# Reshaping an antibody against a Microbacteriaceae nucleotidyltransferase

Target nucleotidyltransferase sequence: MMLHDRVAVWLDERGVPRRLVYAGERYRVSDAPTVLPATPINEWTMHPTAGLGGGWRFQATTITGDCRVFDVRLDSARNEWVLVGTYE

Starting antibody Fv, numbered sequentially along each chain: VH: EVQLVQSGAEVKKPGDSLKISCKGSGYNFTSFWIGWVRQKPGKGLEWMGIIDPSDFDTRYSPSSLGQVSISVDKSISTAYLQWSSLKASDTAMYYCARAVVTEDYDEKAIIFVYWGQGTLVTVSS VL: QSVLTQPPSVSAAPGQKVTISCSGSNSNIGAAYVSWYQQLPETAPKLLIYENDQRLSGIPDRFSGSKSGTSATLGITGLQTGDEADYYCGTADSSGRIAVFGTGTKVTVL

Here is the predicted structure of the unmutated complex.
Amino acid sequence: MMLHDRVAVWLDERGVPRRLVYAGERYRVSDAPTVLPATPINEWTMHPTAGLGGGWRFQATTITGDCRVFDVRLDSARNEWVLVGTYE
Amino acid sequence: EVQLVQSGAEVKKPGDSLKISCKGSGYNFTSFWIGWVRQKPGKGLEWMGIIDPSDFDTRYSPSSLGQVSISVDKSISTAYLQWSSLKASDTAMYYCARAVVTEDYDEKAIIFVYWGQGTLVTVSS
Amino acid sequence: QSVLTQPPSVSAAPGQKVTISCSGSNSNIGAAYVSWYQQLPETAPKLLIYENDQRLSGIPDRFSGSKSGTSATLGITGLQTGDEADYYCGTADSSGRIAVFGTGTKVTVL
Repeated sequence: MMLHDRVAVWLDERGVPRRLVYAGERYRVSDAPTVLPATPINEWTMHPTAGLGGGWRFQATTITGDCRVFDVRLDSARNEWVLVGTYE
Repeated sequence: EVQLVQSGAEVKKPGDSLKISCKGSGYNFTSFWIGWVRQKPGKGLEWMGIIDPSDFDTRYSPSSLGQVSISVDKSISTAYLQWSSLKASDTAMYYCARAVVTEDYDEKAIIFVYWGQGTLVTVSS
Repeated sequence: QSVLTQPPSVSAAPGQKVTISCSGSNSNIGAAYVSWYQQLPETAPKLLIYENDQRLSGIPDRFSGSKSGTSATLGITGLQTGDEADYYCGTADSSGRIAVFGTGTKVTVL
């Protein structure tokens, strides 16, 4: 099982991501985030995202315009966001 | 590389019309606001206005409202600042700048990240 | 109209520290993020600090920003002759629709 990076995520008043800090860089959400459904847990599989709640996919951009897609999920047991994927 | 290249210096007389330009390159032009900032000789920076090229949302400082027009042409990635009748007090350096605008509840910001080289406008009688 | 007040000038010897204050109100600095800009002689302004205290990539860590209440401060340590410039704070108003610059501060290296 691979560990996923912890990331700071800020939500708007509707609970939708608006910004993220990743690897010391500030990113601001620059699209309409899409919901990632919760990963089911069952006794037959131990997926890397197993036990994490629902999450979000969004595009976010730094102040200079560097742009990435982020997949994040909430580890509600620890009240921490986990980066489960990122793409340029 | 992100660049904002402005039109050349202008020497004008009071009453003349003028349109100066700011061409953006090295980025998606409609993804960022463009602001205009003037600097009169020996004075500080003064914000004039800002435009979102994606939807043409345009905002003016109180002193610029009704005095100048800000516009864009998306097809050539260019922003414009335009006067119908120049005054001697319009003598200044005019900068365009690519901006980030945030209006969220607790994160309000207008940040000018990349700047053009400036266009000197001299209006003399 | 609202303006952010800065001292007209500050000066210090090479290697020393200067601080530049930026004084506003609840309708600007108190409600919005502060940026700092450097304008070297005969050049366009350049962004140094955004979101109160974040250095733009490539800006040396001897430049620092902070905000408290309705005031902001730019600090420059290890002052160098290349730091002689005008410095401006900037922010938005409480609506997020109107930008405001400070009056500017000339930094002189003695």

All structures and binding effects here are computed, and would need experiments to confirm them.

## Trial 1

With light Y33L in CDR-L1, Y50I in the framework and D53N in CDR-L2, the binder is predicted to bind far less tightly than its parent, the starting design. In the parent, light Tyr33 hydrogen-bonds to target Arg19, light Tyr50 rests against target Ile63, and light Asp53 grazes target Arg26. Leucine cannot make that hydrogen bond, which may matter, but the variant has no reliable modelled placement to check.

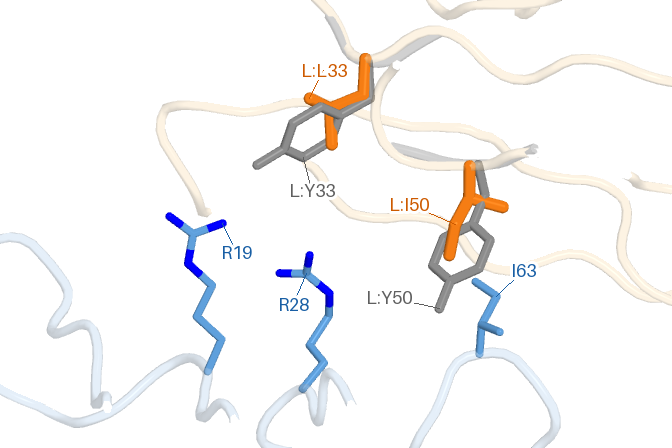
Light Y50I and Y33L are overlaid on the parent's pose near target Arg19, Arg28 and Ile63, with old side chains gray, new ones orange and target residues blue. The close-ups each come from a single predicted structure, whose polar contacts are dashed; the text follows the consensus of the predictions, so the two can differ.

## Trial 2

The variant with heavy D104M and E107W, both in CDR-H3, is expected to bind less avidly than the parent. Heavy Glu107 forms salt bridges with target Arg18, Arg19 and Arg28, and tryptophan trades them for packing against target Trp10 and Arg19. Heavy Met104 meets target Asp12 and Arg18, while heavy Asp106 loses its bridge to Arg18. The added packing probably cannot repay so much lost charge pairing.

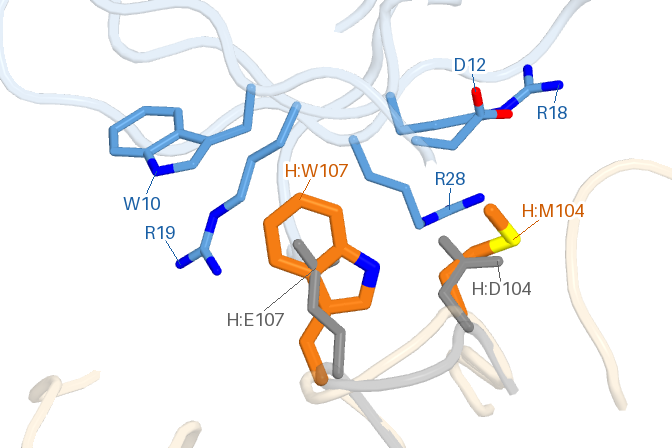
Heavy E107W and D104M are shown with target Trp10, Asp12, Arg18, Arg19 and Arg28.

## Trial 3

With heavy E107Y and V113W in CDR-H3 and light Y50W, predicted binding falls far short of the parent's. Heavy Glu107 again gives up its charge, and the other swaps enlarge two residues that touch target Ile63. Crowding there is plausible, although the variant's position is too uncertain to tell.

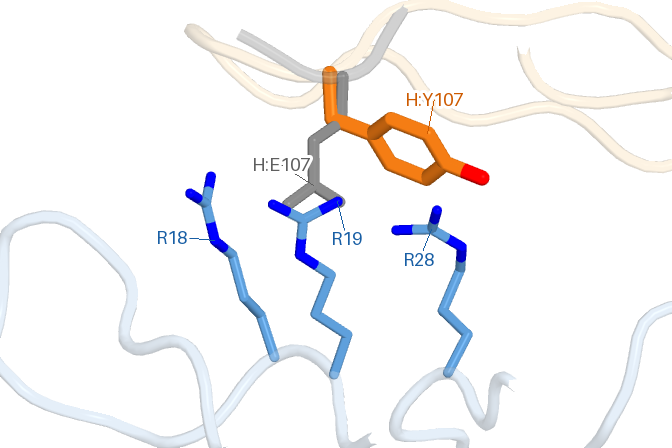
Heavy E107Y is overlaid on the parent's pose beside target Arg18, Arg19 and Arg28.

## Trial 4

With heavy T102D and E107W in CDR-H3 and light I98Y in CDR-L3 in place, the binder is predicted to outbind the parent. Heavy Thr102 simply leans on target Arg28, whereas aspartate forms salt bridges with both Arg19 and Arg28. Heavy Trp107 lies against target Trp10, Arg18 and Arg19, and makes a backbone hydrogen bond with Arg19. Heavy Asp106 again loses its bridge, and light position 98 has no lasting contact before or after.

The contrast with trial 2 suggests that tryptophan pays off when another acid takes over the arginine pairing, though no swap is tested alone. This variant becomes the parent.

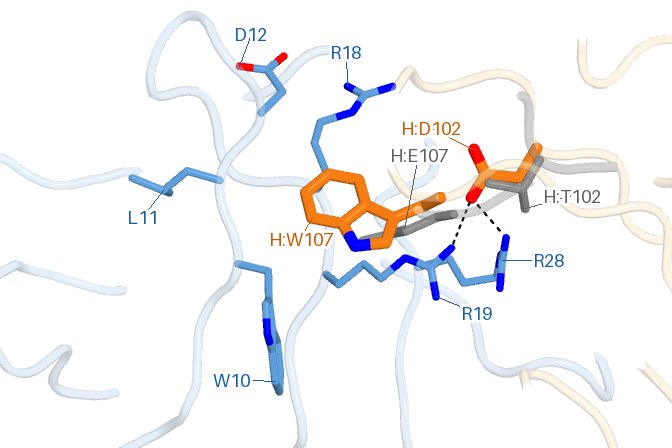
Heavy E107W and T102D are shown with target Trp10, Arg18, Arg19 and Arg28.

## Trial 5

Following heavy D102Q, W107F and Y114R, all in CDR-H3, the target is expected to be bound worse than by the parent. Neutral heavy Gln102 only brushes the arginines that aspartate bridged. Heavy Phe107 still meets target Trp10 and Arg19 but loses the Arg18 contact and the backbone hydrogen bond. Heavy Arg114 lets go of target Thr64, which tyrosine touched. Any of these losses could contribute.

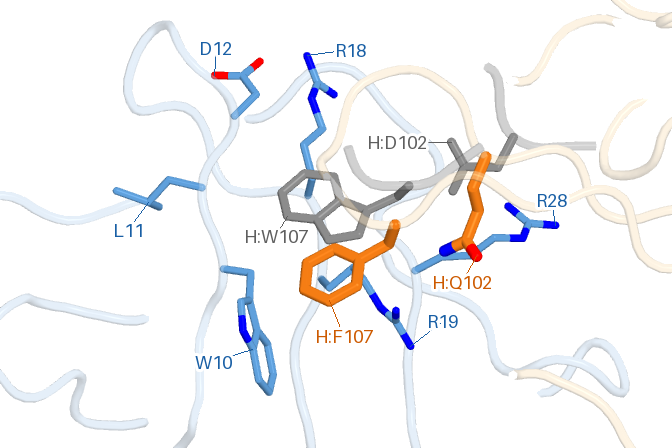
Heavy W107F and D102Q are shown with target Trp10, Arg18, Arg19 and Arg28.

## Trial 6

With heavy D104M and I111V in CDR-H3 and light Y50I, the binder is predicted to bind more tightly than the parent. Heavy position 104 exchanges a salt bridge to target Arg18 for methionine packing along Arg18 and Arg19. Heavy Val111 and light Ile50, both smaller than before, stay against target Ile63.

Neighboring heavy Tyr105 now reaches target Trp10 and Leu11, hydrogen-bonding to the Leu11 backbone, while heavy Trp107 leaves Arg18 and light Gln54 stops packing against target Arg26. The gain may come from this resettling of the loop. D104M and Y50I each appeared in a losing variant earlier, so context seems to matter. All three swaps carry forward.

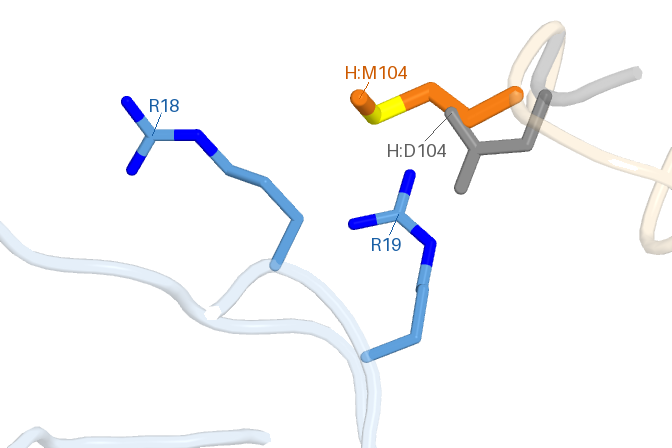
Heavy D104M is shown beside target Arg18 and Arg19, with the old binder overlaid on the new pose.

## Trial 7

The heavy M104D and W107E variant is expected to bind far less avidly than the parent. Both swaps restore starting acids, and no dependable pose emerges. In this parent, heavy Trp107 spans target Trp10, Arg19, Val21, Arg26 and Arg28, a surface glutamate could hardly cover. Arginines offer long carbon chains and flat faces as well as charge, and the loop may now rely on packing against them.

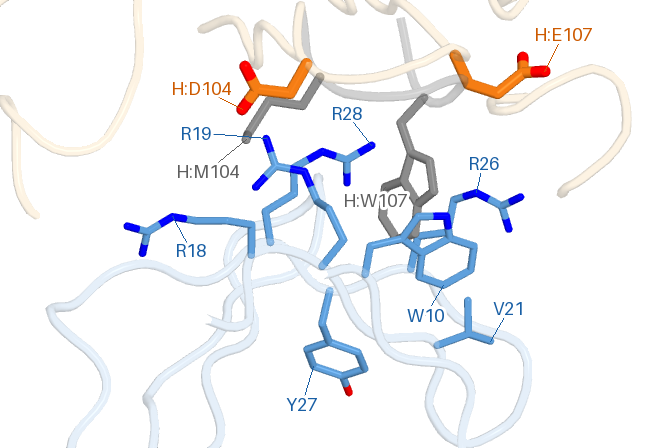
Heavy W107E and M104D are overlaid on the parent's pose near target Trp10, Arg18, Arg19, Val21, Arg26 and Arg28.

## Trial 8

With heavy Y105N and light Y33N and I50F, modelled binding underperforms the parent's. Heavy Tyr105 covers target Trp10, Leu11, Arg18 and Arg19, and hydrogen-bonds to the backbone of Leu11 and Asp12. Light Tyr33 by now touches and hydrogen-bonds to target Arg26. Neither asparagine holds a lasting contact. Light Phe50 stays on target Ile63 and heavy Met104 picks up Trp10, but that apparently cannot replace what the two tyrosines supplied.

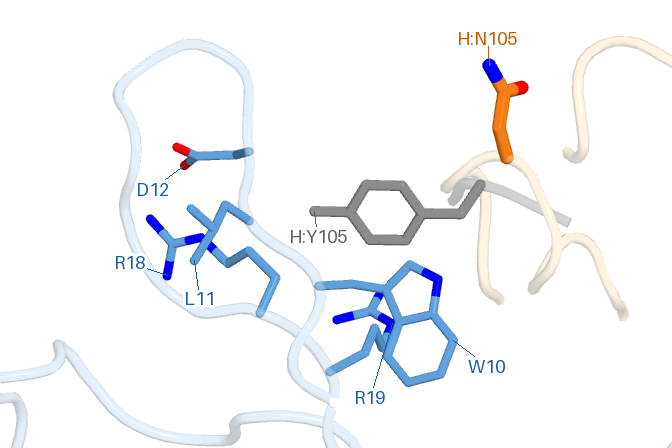
Heavy Y105N is shown with target Trp10, Leu11, Asp12, Arg18 and Arg19.

## Trial 9

With heavy Y105F and light Y33F in place, the binder is predicted to outbind the parent. Removing the hydroxyls costs both residues their hydrogen bonds, but the rings keep their partners: target Trp10, Leu11, Arg18 and Arg19 for heavy Phe105, and target Arg26 for light Phe33.

Set beside trial 8, this suggests that the rings matter more than the hydroxyls. The contacts alone do not explain the improvement, though phenylalanine may be easier to pull out of water. This variant is the new parent.

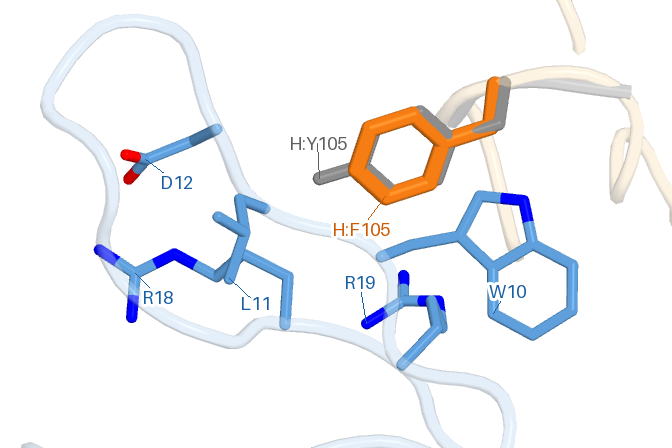
Heavy Y105F is shown with target Trp10, Leu11, Asp12, Arg18 and Arg19.

## Trial 10

Following heavy R98I at the base of CDR-H3, light F33W and light L56M in CDR-L2, the target is predicted to be bound far worse than by the parent. Heavy Arg98 hydrogen-bonds to the backbone of target Thr64, which an isoleucine side chain cannot do. Light Trp33 adds bulk by target Arg26, while light Leu56 had only skimmed Thr64. The variant cannot be placed with confidence, so the cause stays open.

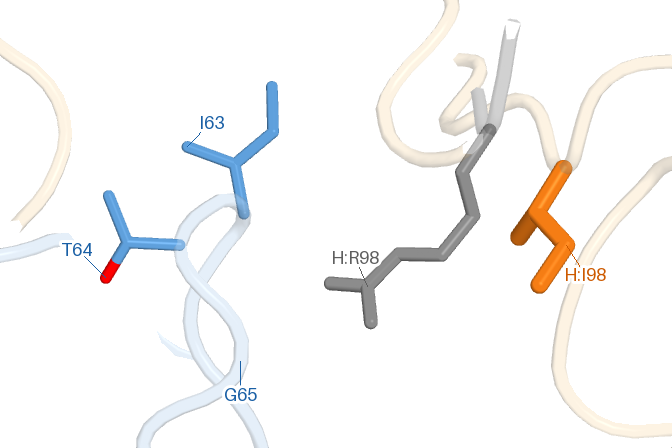
Heavy R98I is shown with target Ile63, Thr64 and Gly65.

## Trial 11

With heavy R98Y and M104K, the binder is computed to bind far less tightly than the parent, and its pose is uncertain. Heavy Arg98, with its bond to target Thr64, is again removed. Lysine also brings positive charge to where methionine lay along target Arg18 and Arg19, so repulsion may add to the damage.

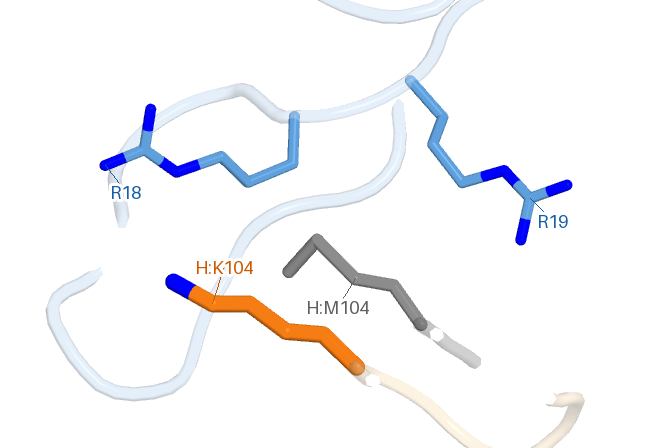
Heavy M104K is shown beside target Arg18 and Arg19.

## Trial 12

The heavy M104D and W107F variant is expected to bind far less avidly than the parent. Both side chains shrink, presumably covering less of target Trp10 and the arginines, though no trustworthy pose confirms it. Keeping a ring at heavy 107, unlike in trial 7, does not rescue this pair.

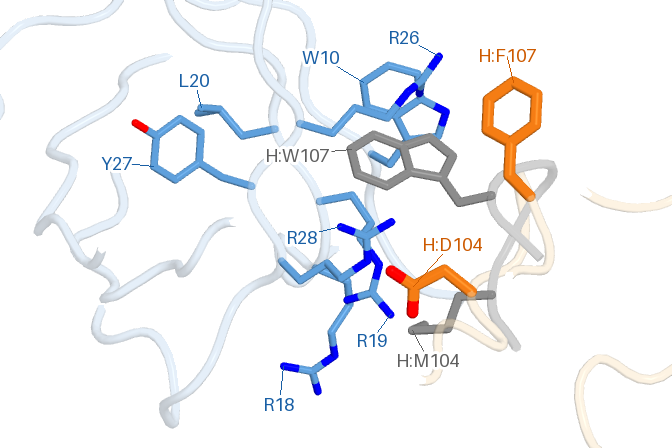
Heavy W107F and M104D are overlaid on the parent's pose near target Trp10, Arg18, Arg19, Arg26 and Arg28.

## Trial 13

With heavy F32I in CDR-H1, heavy W107Q and light F33H, computed binding lags far behind the parent's. Heavy Phe32 lies against target Gly65, while heavy Trp107 and light Phe33 both meet target Arg26. Smaller or more polar replacements probably thin this packing, but their own contacts cannot be read reliably.

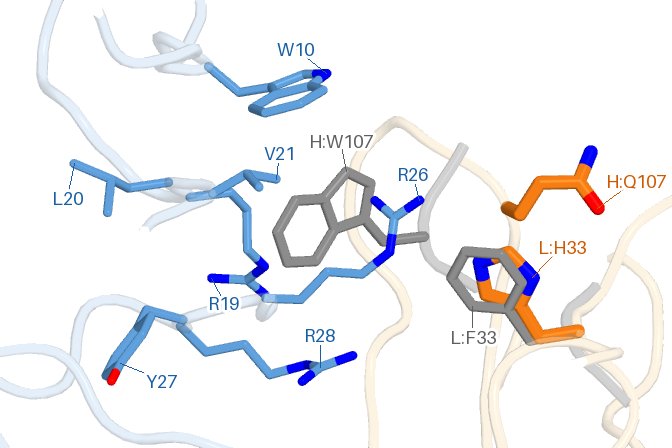
Heavy W107Q and light F33H are overlaid on the parent's pose near target Trp10, Arg19, Val21, Arg26 and Arg28.

## Trial 14

With heavy M104Y and V111W in place, the binder is predicted to underperform the parent by a wide margin. A rigid ring replaces flexible methionine along target Arg18 and Arg19, and a much larger side chain replaces valine at target Ile63. As in trial 3, tryptophan may crowd Ile63, although the model again settles on no clear arrangement.

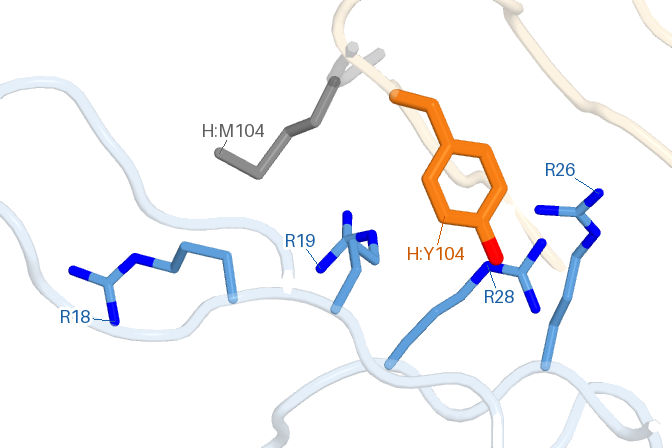
Heavy M104Y is overlaid on the parent's pose near target Arg18, Arg19, Arg26 and Arg28.

## Trial 15

Following heavy F105D and W107F and light F33Y, the target is expected to be bound far worse than by the parent. The pose is unresolved, but both heavy swaps cut back the rings that meet target Trp10 and Arg19. They seem likelier causes than light Tyr33, which earlier parents carried beside target Arg26.

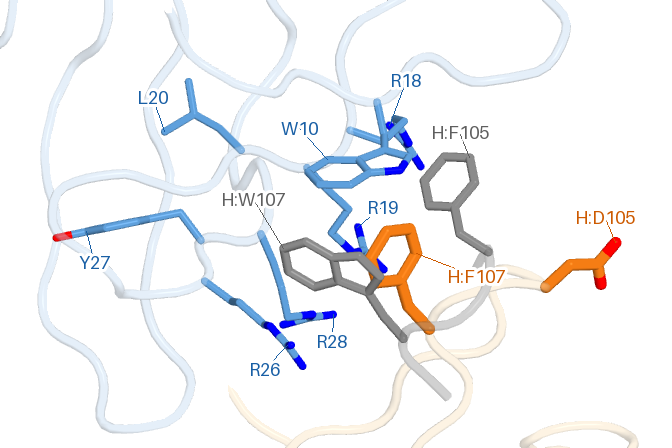
Heavy W107F and F105D are shown with target Trp10, Arg18, Arg19, Arg26 and Arg28.

## What this target wants

The best design comes from trial 9, with a confidently modelled interface and far better predicted binding than the start. It carries heavy T102D, D104M, Y105F, E107W and I111V, and light Y33F, Y50I and I98Y.

Final sequence: VH: EVQLVQSGAEVKKPGDSLKISCKGSGYNFTSFWIGWVRQKPGKGLEWMGIIDPSDFDTRYSPSSLGQVSISVDKSISTAYLQWSSLKASDTAMYYCARAVVDEMFDWKAIVFVYWGQGTLVTVSS VL: QSVLTQPPSVSAAPGQKVTISCSGSNSNIGAAFVSWYQQLPETAPKLLIIENDQRLSGIPDRFSGSKSGTSATLGITGLQTGDEADYYCGTADSSGRYAVFGTGTKVTVL

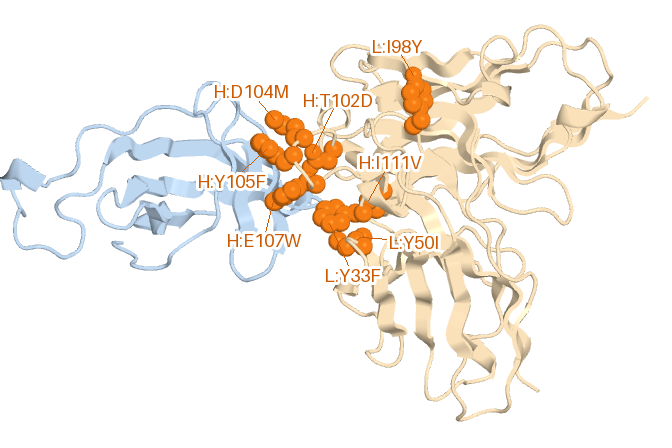
The final complex shows the target in pale blue, the binder in pale orange and side chains that differ from the start as orange spheres.

On the target's strands, the predictions favor broad packing over Trp10, Leu11, Val21 and the arginines, supplied by flexible heavy Met104 and aromatic heavy Phe105, heavy Trp107 and light Phe33. Selected acids complete the fit: heavy Asp102 pairs with target Arg19 and Arg28, and light Glu51 with target Arg26 and Arg28.

At the target's loop, they favor modest hydrophobic residues around Ile63, namely heavy Val100, heavy Val111 and light Ile50. Heavy Arg98 and Tyr114 hydrogen-bond to the target's Thr64 backbone, heavy Val113 touches Thr64, and heavy Phe32 covers target Gly65.

The predictions argue against tryptophan near target Ile63, lysine facing the arginines, replacing heavy Arg98, and shrinking the rings at heavy 105 and 107. Every trial combines swaps, so these preferences are inferred from combinations and remain unproven for any single position.